Interviewer: The target is a protein adenylyltransferase, possibly just one domain of it. Its sequence is MMKFNEIKQMLAEHKQELKDKFRVKEIGVFGSYIRGKETEKSDVDMLVEFYGPPGWEFIDLEDYLSNLIGVKVDLVMKTALKPRIGKHILREVQYI

The starting binder is a nanobody, numbered sequentially: EVQLVESGGGLVQAGGSLRLSCVASGITFDLPYMAWYRQPPGNERDWVATIYKDGTYYADSVKGRFTVSRDNAKNTLYLQMNSLEPEDTATYYCWDYGDHIWGQGTLVTVSS

Here is the predicted structure of the unmutated complex.
Amino acid sequence: MMKFNEIKQMLAEHKQELKDKFRVKEIGVFGSYIRGKETEKSDVDMLVEFYGPPGWEFIDLEDYLSNLIGVKVDLVMKTALKPRIGKHILREVQYI
Amino acid sequence: EVQLVESGGGLVQAGGSLRLSCVASGITFDLPYMAWYRQPPGNERDWVATIYKDGTYYADSVKGRFTVSRDNAKNTLYLQMNSLEPEDTATYYCWDYGDHIWGQGTLVTVSS
């Protein structure tokens, strides 16, 4: 099972591709992997911001990241966060 | 609890039109960042159209034929589909980026 530091390293190695291919402006990890409470079946929660409203990029990026990491990725858009729930995520997220 | 329910799918001949609806419940539909996706039989989900605030965005394959819109008073997202082609055959899903939820889907079959 991949740990947060390994996920962070893989994302950092691919950061230019994420920007160029998927228009990713910013990406981070939150949830159980940040808190060290992940299990073998835990999804990786990631927070993303795009340079503009995504179209095909959202689902394709989620699939791309899941394949890259080898664990299911739950991708959440920063610009779509609801205020109350979003504050919690924004406090804990660790950006790459 | 937020739920999304799609409706309006069915069987239609090529060149025809359908209007899909997605009704949201359990939330205020104030600032929807929402989309339509579709899953053709045996394939992955494809993006169709997005509505964000006052902006609308379309996949190249549907541009000029499909129109996304919303009625905030009814908590409803619409997809008007005109000039339908057999390649538009799919289960159509409503997606809410803000609440990170999918609807159950509504099947559209376009016969030649």

Where does it sit?

Designer: On the target's helix around Phe58 and Ile59, the strand bearing Met77, and the loops holding Pro53 and Lys82. Structures and outcomes are all computed, with each effect taken from a predicted interface, not a measurement.

Interviewer: What do T28R and G98T do in the first trial?

Designer: The modelled interaction gets weaker. The binder's Thr28 in CDR1 and Gly98 in CDR3 both graze target Lys82, and Gly98 also brushes Ala80. The variant has no reliable pose, and neither mutation can be singled out.

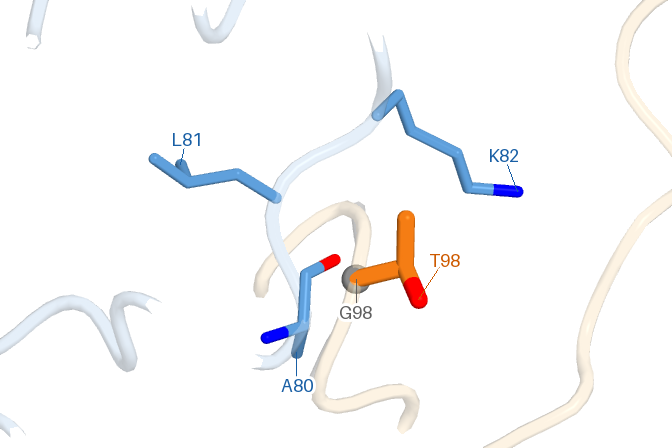
G98T overlaid on the earlier pose near target Ala80 and Lys82, with the old side chain gray, the new orange and target residues blue. Only one of the repeated predictions is pictured each time, with dashes for its possible hydrogen bonds; the description keeps to bonds found in a majority of the models.

Interviewer: And T50I, in CDR2?

Designer: It weakens the modelled interaction. The binder's Thr50 lightly touches target Pro54, while the bulkier isoleucine, which lacks a hydroxyl, leaves the placement uncertain.

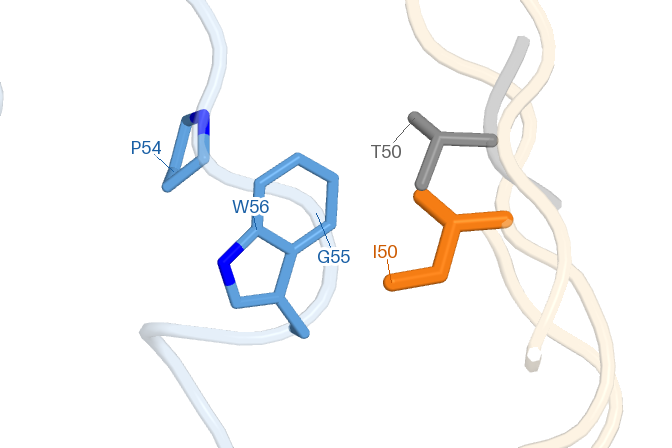
T50I near target Pro54, Gly55 and Trp56.

Interviewer: What about P32R, in CDR1?

Designer: The modelled interaction gets stronger, making this the current lead. Neither side chain steadily touches the target, so the effect may be indirect, perhaps through loop shape. The binder's Thr50 gains a hydrogen bond to the target's Pro54 backbone, and Tyr52 gains packing against Pro54 and Met77. Binder His100 loses its bond to the target's Leu75 backbone.

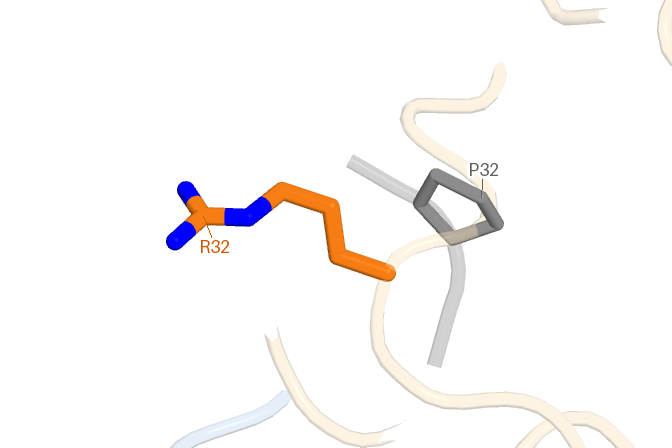
P32R, with no target residue close enough to draw.

Interviewer: Next, Y52K with D96T?

Designer: Together they make the modelled interaction much weaker. The binder's Tyr52 lies against target Pro53, Pro54 and Met77, and Asp96 in CDR3 forms a salt bridge with target Lys82. The ring and the acid go together, and no dependable pose remains.

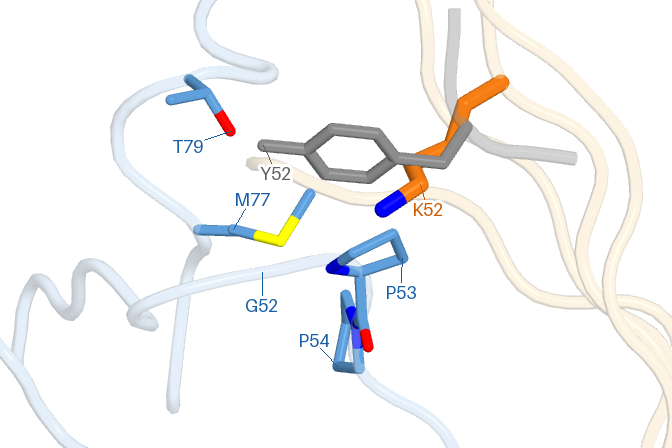
Y52K overlaid on the earlier pose near target Pro53, Pro54 and Met77.

Interviewer: How does G98A fare?

Designer: The modelled interaction weakens sharply. The binder's Gly98 skims target Val76, Met77 and Ala80 through Lys82. Alanine gives no settled pose, so even a methyl may crowd this arrangement.

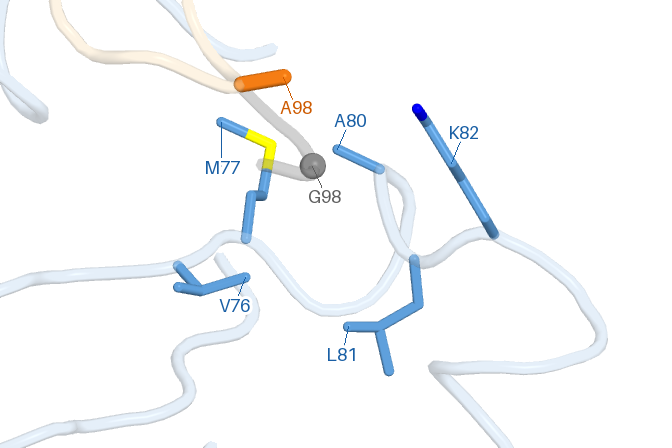
G98A near target Val76, Met77, Ala80 and Lys82.

Interviewer: And H100L, in CDR3?

Designer: It leaves the modelled interaction far weaker. The binder's His100 hydrogen-bonds to target Glu62 and rests against Asp74 and Leu75. With leucine the pose is uncertain, plausibly because it offers those acids no polar partner.

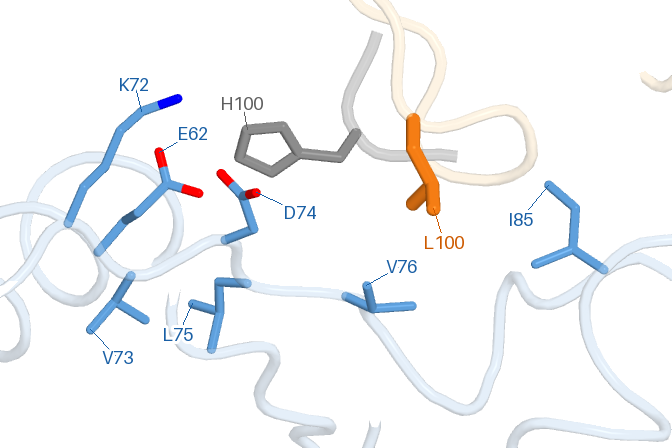
H100L near target Glu62, Asp74 and Leu75.

Interviewer: What comes of Y33S with G98D?

Designer: A much weaker modelled interaction, without a trustworthy pose. The binder loses the Tyr33 ring in CDR1, which covers target Met77, Thr79 and Ala80, and gains an acid where Gly98 skims the surface. Either could be responsible.

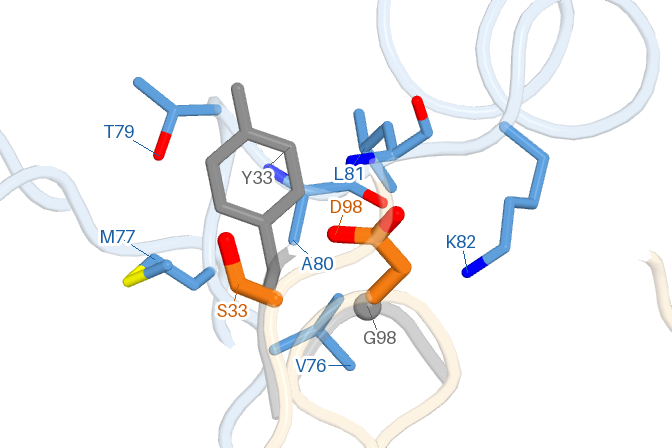
Y33S and G98D overlaid on the earlier pose near target Met77, Thr79 and Ala80.

Interviewer: And Y33D alone?

Designer: The modelled interaction gets far weaker, and the binder cannot be placed reliably. A short, charged side chain probably cannot replace the ring against the target's largely nonpolar Met77 and Ala80.

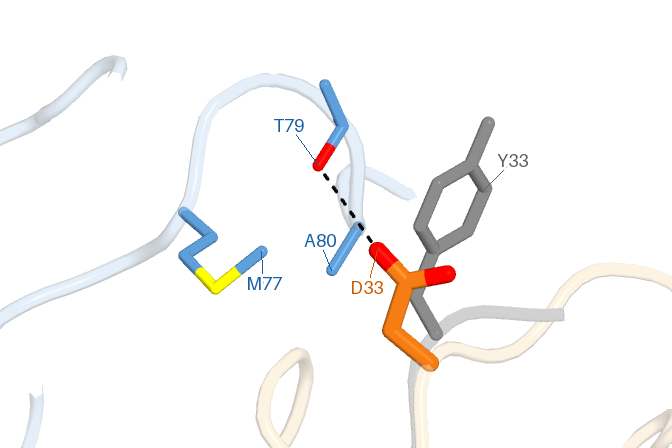
Y33D near target Met77, Thr79 and Ala80.

Interviewer: What does G98Y do?

Designer: It greatly weakens the modelled interaction. No convincing pose emerges, and a ring may simply be too large where the binder's glycine passes target Ala80 and Lys82.

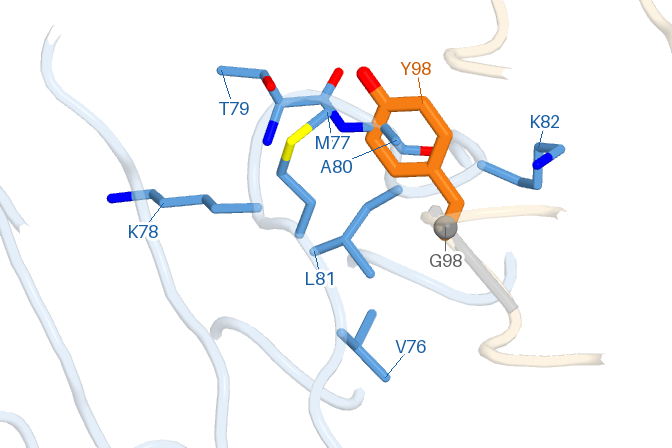
G98Y overlaid on the earlier pose near target Met77, Ala80 and Lys82.

Interviewer: How about H100K?

Designer: The modelled interaction strengthens, and this becomes the current lead. Where histidine hydrogen-bonded to target Glu62, the binder's Lys100 forms salt bridges with Glu62 and Asp74, bonds to the Leu75 backbone, and lies against Phe58 and Leu75. A long, positive side chain seems suited to acids beside a hydrophobic patch. Binder Tyr52 and Tyr97 gain hydrogen bonds to target Thr79 and the Pro54 backbone, respectively, though binder Asp96 loses its salt bridge.

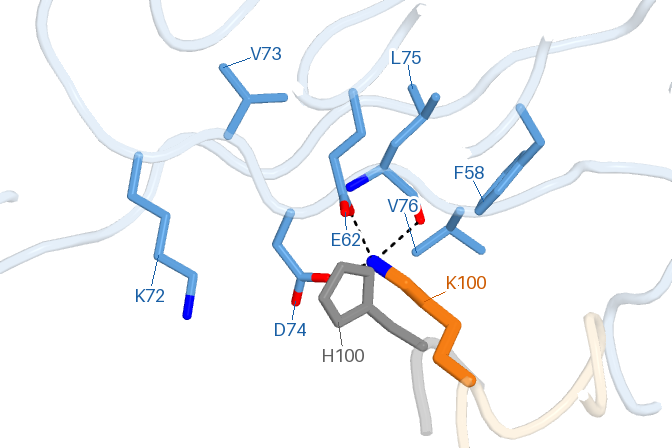
H100K near target Phe58, Glu62, Asp74 and Leu75.

Interviewer: What happens with F29Y and G98A together?

Designer: The modelled interaction gets stronger, so both join the current lead. In CDR1, the binder's Phe29 grazed target Lys82, whereas Tyr29 makes no lasting contact. Binder Ala98 just brushes target Ala80, and binder Tyr97 gains a bond to the target's Gly55 backbone. Alanine was costly earlier, but the glycine it replaces here has fewer target neighbours, so there may be more room. Neither mutation can take the credit alone.

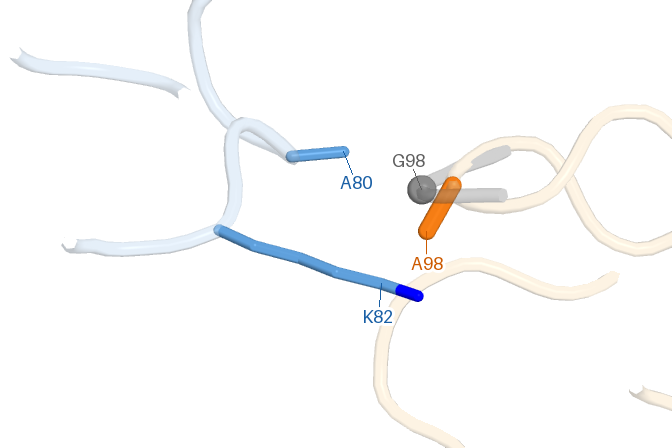
G98A near target Ala80 and Lys82.

Interviewer: And Y52I?

Designer: The modelled interaction becomes much weaker. The binder's Tyr52 spans target Pro53, Pro54, Met77 and Thr79, hydrogen-bonding to the last. Isoleucine keeps only Pro53, and binder Tyr97 loses its new bond. Those losses, with nothing to replace them, probably explain it.

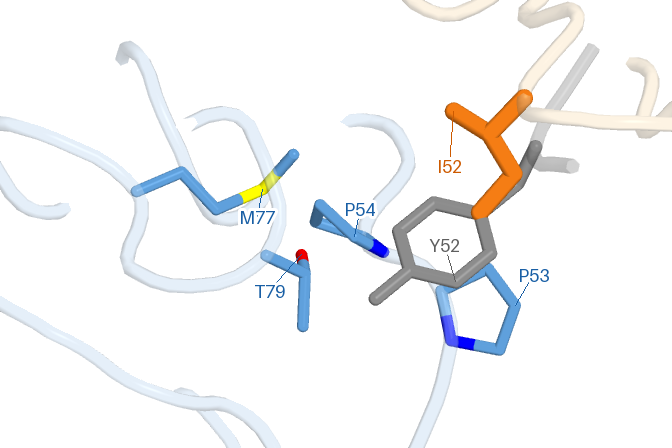
Y52I near target Pro53, Pro54, Met77 and Thr79.

Interviewer: What about Y57K with K100N?

Designer: That pair weakens the modelled interaction greatly, leaving no clear pose. The binder loses Tyr57 in CDR2, which rests on target Pro53, and the charge that pairs with target Glu62 and Asp74. Their effects cannot be separated.

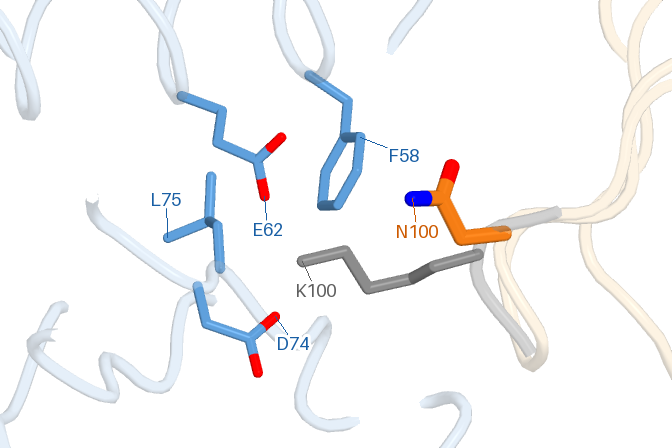
K100N near target Phe58, Glu62, Asp74 and Leu75.

Interviewer: And Y57V?

Designer: The modelled interaction is weaker. The binder's Val57 gives up the packing on target Pro53 and only grazes Pro54, probably for lack of reach. Binder Tyr52 also slips off target Pro54 and Met77, and binder Tyr33 loses a bond to the target's Thr79 backbone.

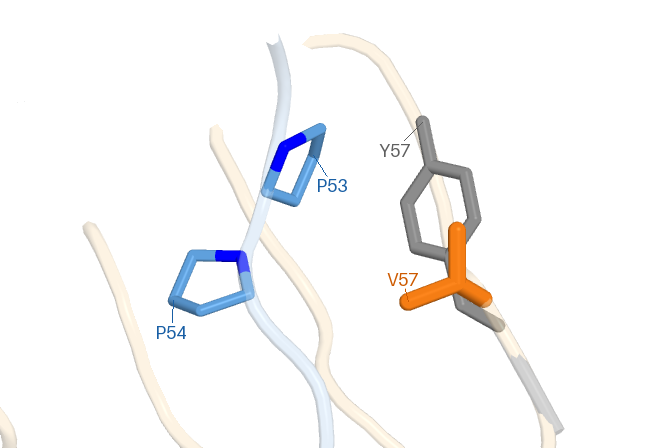
Y57V near target Pro53 and Pro54.

Interviewer: How do T50S and A98V fare?

Designer: The modelled interaction gets far weaker, and the pose is unresolved. Serine keeps the hydroxyl of the binder's Thr50, which bonds to the target's Pro54 backbone, but drops a methyl. Valine adds bulk beside target Ala80. Either might upset the fit.

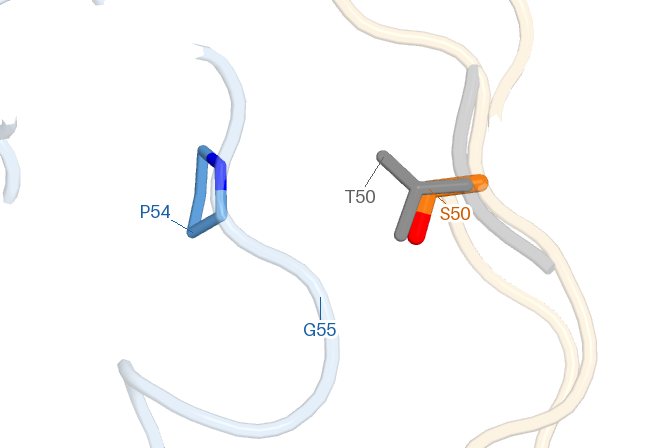
T50S overlaid on the earlier pose near target Pro54 and Gly55.

Interviewer: What does T50I do in the current lead?

Designer: It makes the modelled interaction much weaker. The binder's Ile50 cannot keep threonine's bond to the target's Pro54 backbone and merely brushes Pro53 through Gly55. Binder Tyr97 loses its bond to target Gly55, although binder Lys53 gains packing on target Thr79. Both isoleucine trials suggest this spot prefers something smaller and polar.

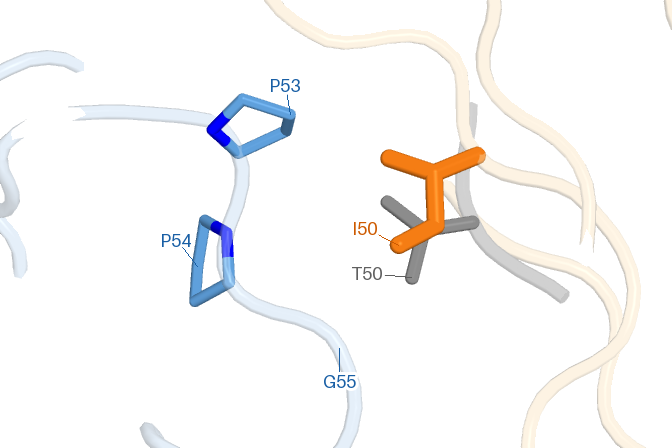
T50I near target Pro53, Pro54 and Gly55.

Interviewer: And Y52P with Y97R?

Designer: A far weaker modelled interaction results, with no credible pose. Besides Tyr52, the binder loses Tyr97 in CDR3, which packs against target Pro54, Phe58 and Met77 and bonds to the Pro54 and Gly55 backbone. Both rings leave a hydrophobic surface at once, so the blame cannot be divided.

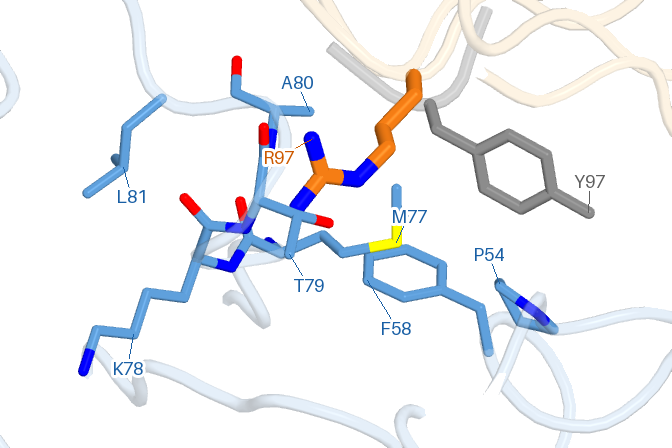
Y97R overlaid on the earlier pose near target Pro54, Phe58 and Met77.

Interviewer: What about Y52S with Y57R?

Designer: The modelled interaction gets stronger, giving a new current lead. The binder's Ser52 only grazes target Pro53, surrendering tyrosine's broad contact. Binder Arg57 trades packing on Pro53 for a bond to its backbone and a salt bridge with target Glu57, despite the like charge of target Arg23 nearby. Binder Tyr33 gains packing on target Pro54 but loses its bond to Thr79, and binder Lys100 stops packing on target Leu75. The new contacts may offset the lost ring, but neither mutation is tested alone.

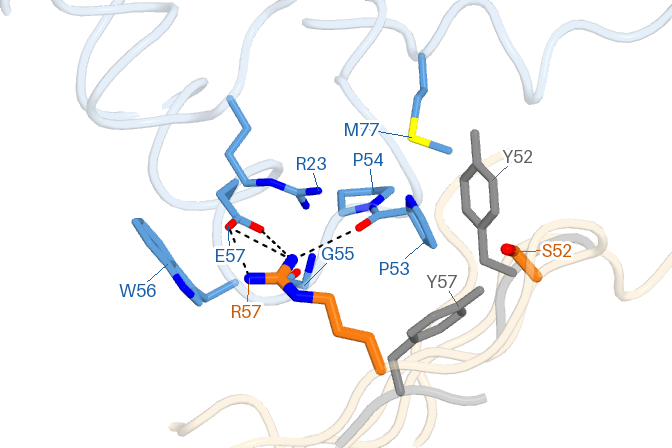
Y57R and Y52S near target Arg23, Pro53, Glu57 and Met77.

Interviewer: Which design is best overall?

Designer: That one, carrying F29Y, P32R, Y52S, Y57R, G98A and H100K. Its modelled interaction is much stronger than at the start, and its interface is confidently predicted: EVQLVESGGGLVQAGGSLRLSCVASGITYDLRYMAWYRQPPGNERDWVATISKDGTRYADSVKGRFTVSRDNAKNTLYLQMNSLEPEDTATYYCWDYADKIWGQGTLVTVSS

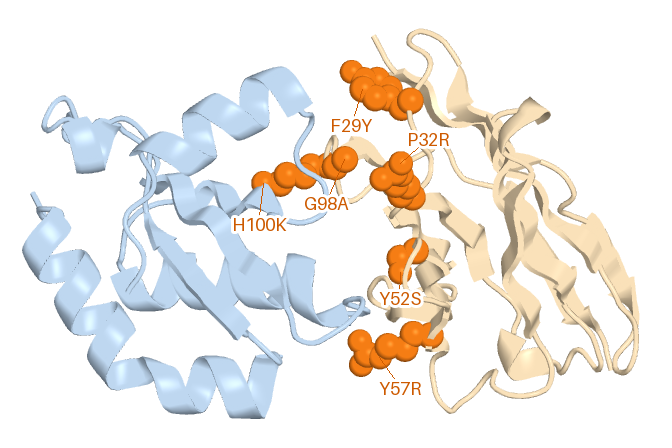
The final complex, with the target pale blue, the binder pale orange and the changed side chains as orange spheres.

Interviewer: So what does this target want from a binder?

Designer: The predictions favor an aromatic centre with charged edges. The binder's Tyr33 and Tyr97 cover the target's Pro54 and Met77. Binder Trp95 and the framework's Tyr37, Trp47 and Trp102 cover the target's Gly55, Trp56, Phe58 and Ile59, though none of these binder residues is varied. Binder Thr50 and Tyr97 supply hydrogen bonds to the target's loop backbone.

At the edges, they favor binder Lys100 facing target Glu62 and Asp74, and binder Arg57, alongside Ser52, facing target Glu57. The unchanged binder Asp99 pairs with target Lys82.

On the binder, the predictions argue against an acid at 33, isoleucine at 50, leucine at 100, anything larger than alanine at 98, and removing the ring at 52 or 57 without compensating contacts. Even alanine at 98 is favored only in the company of other changes.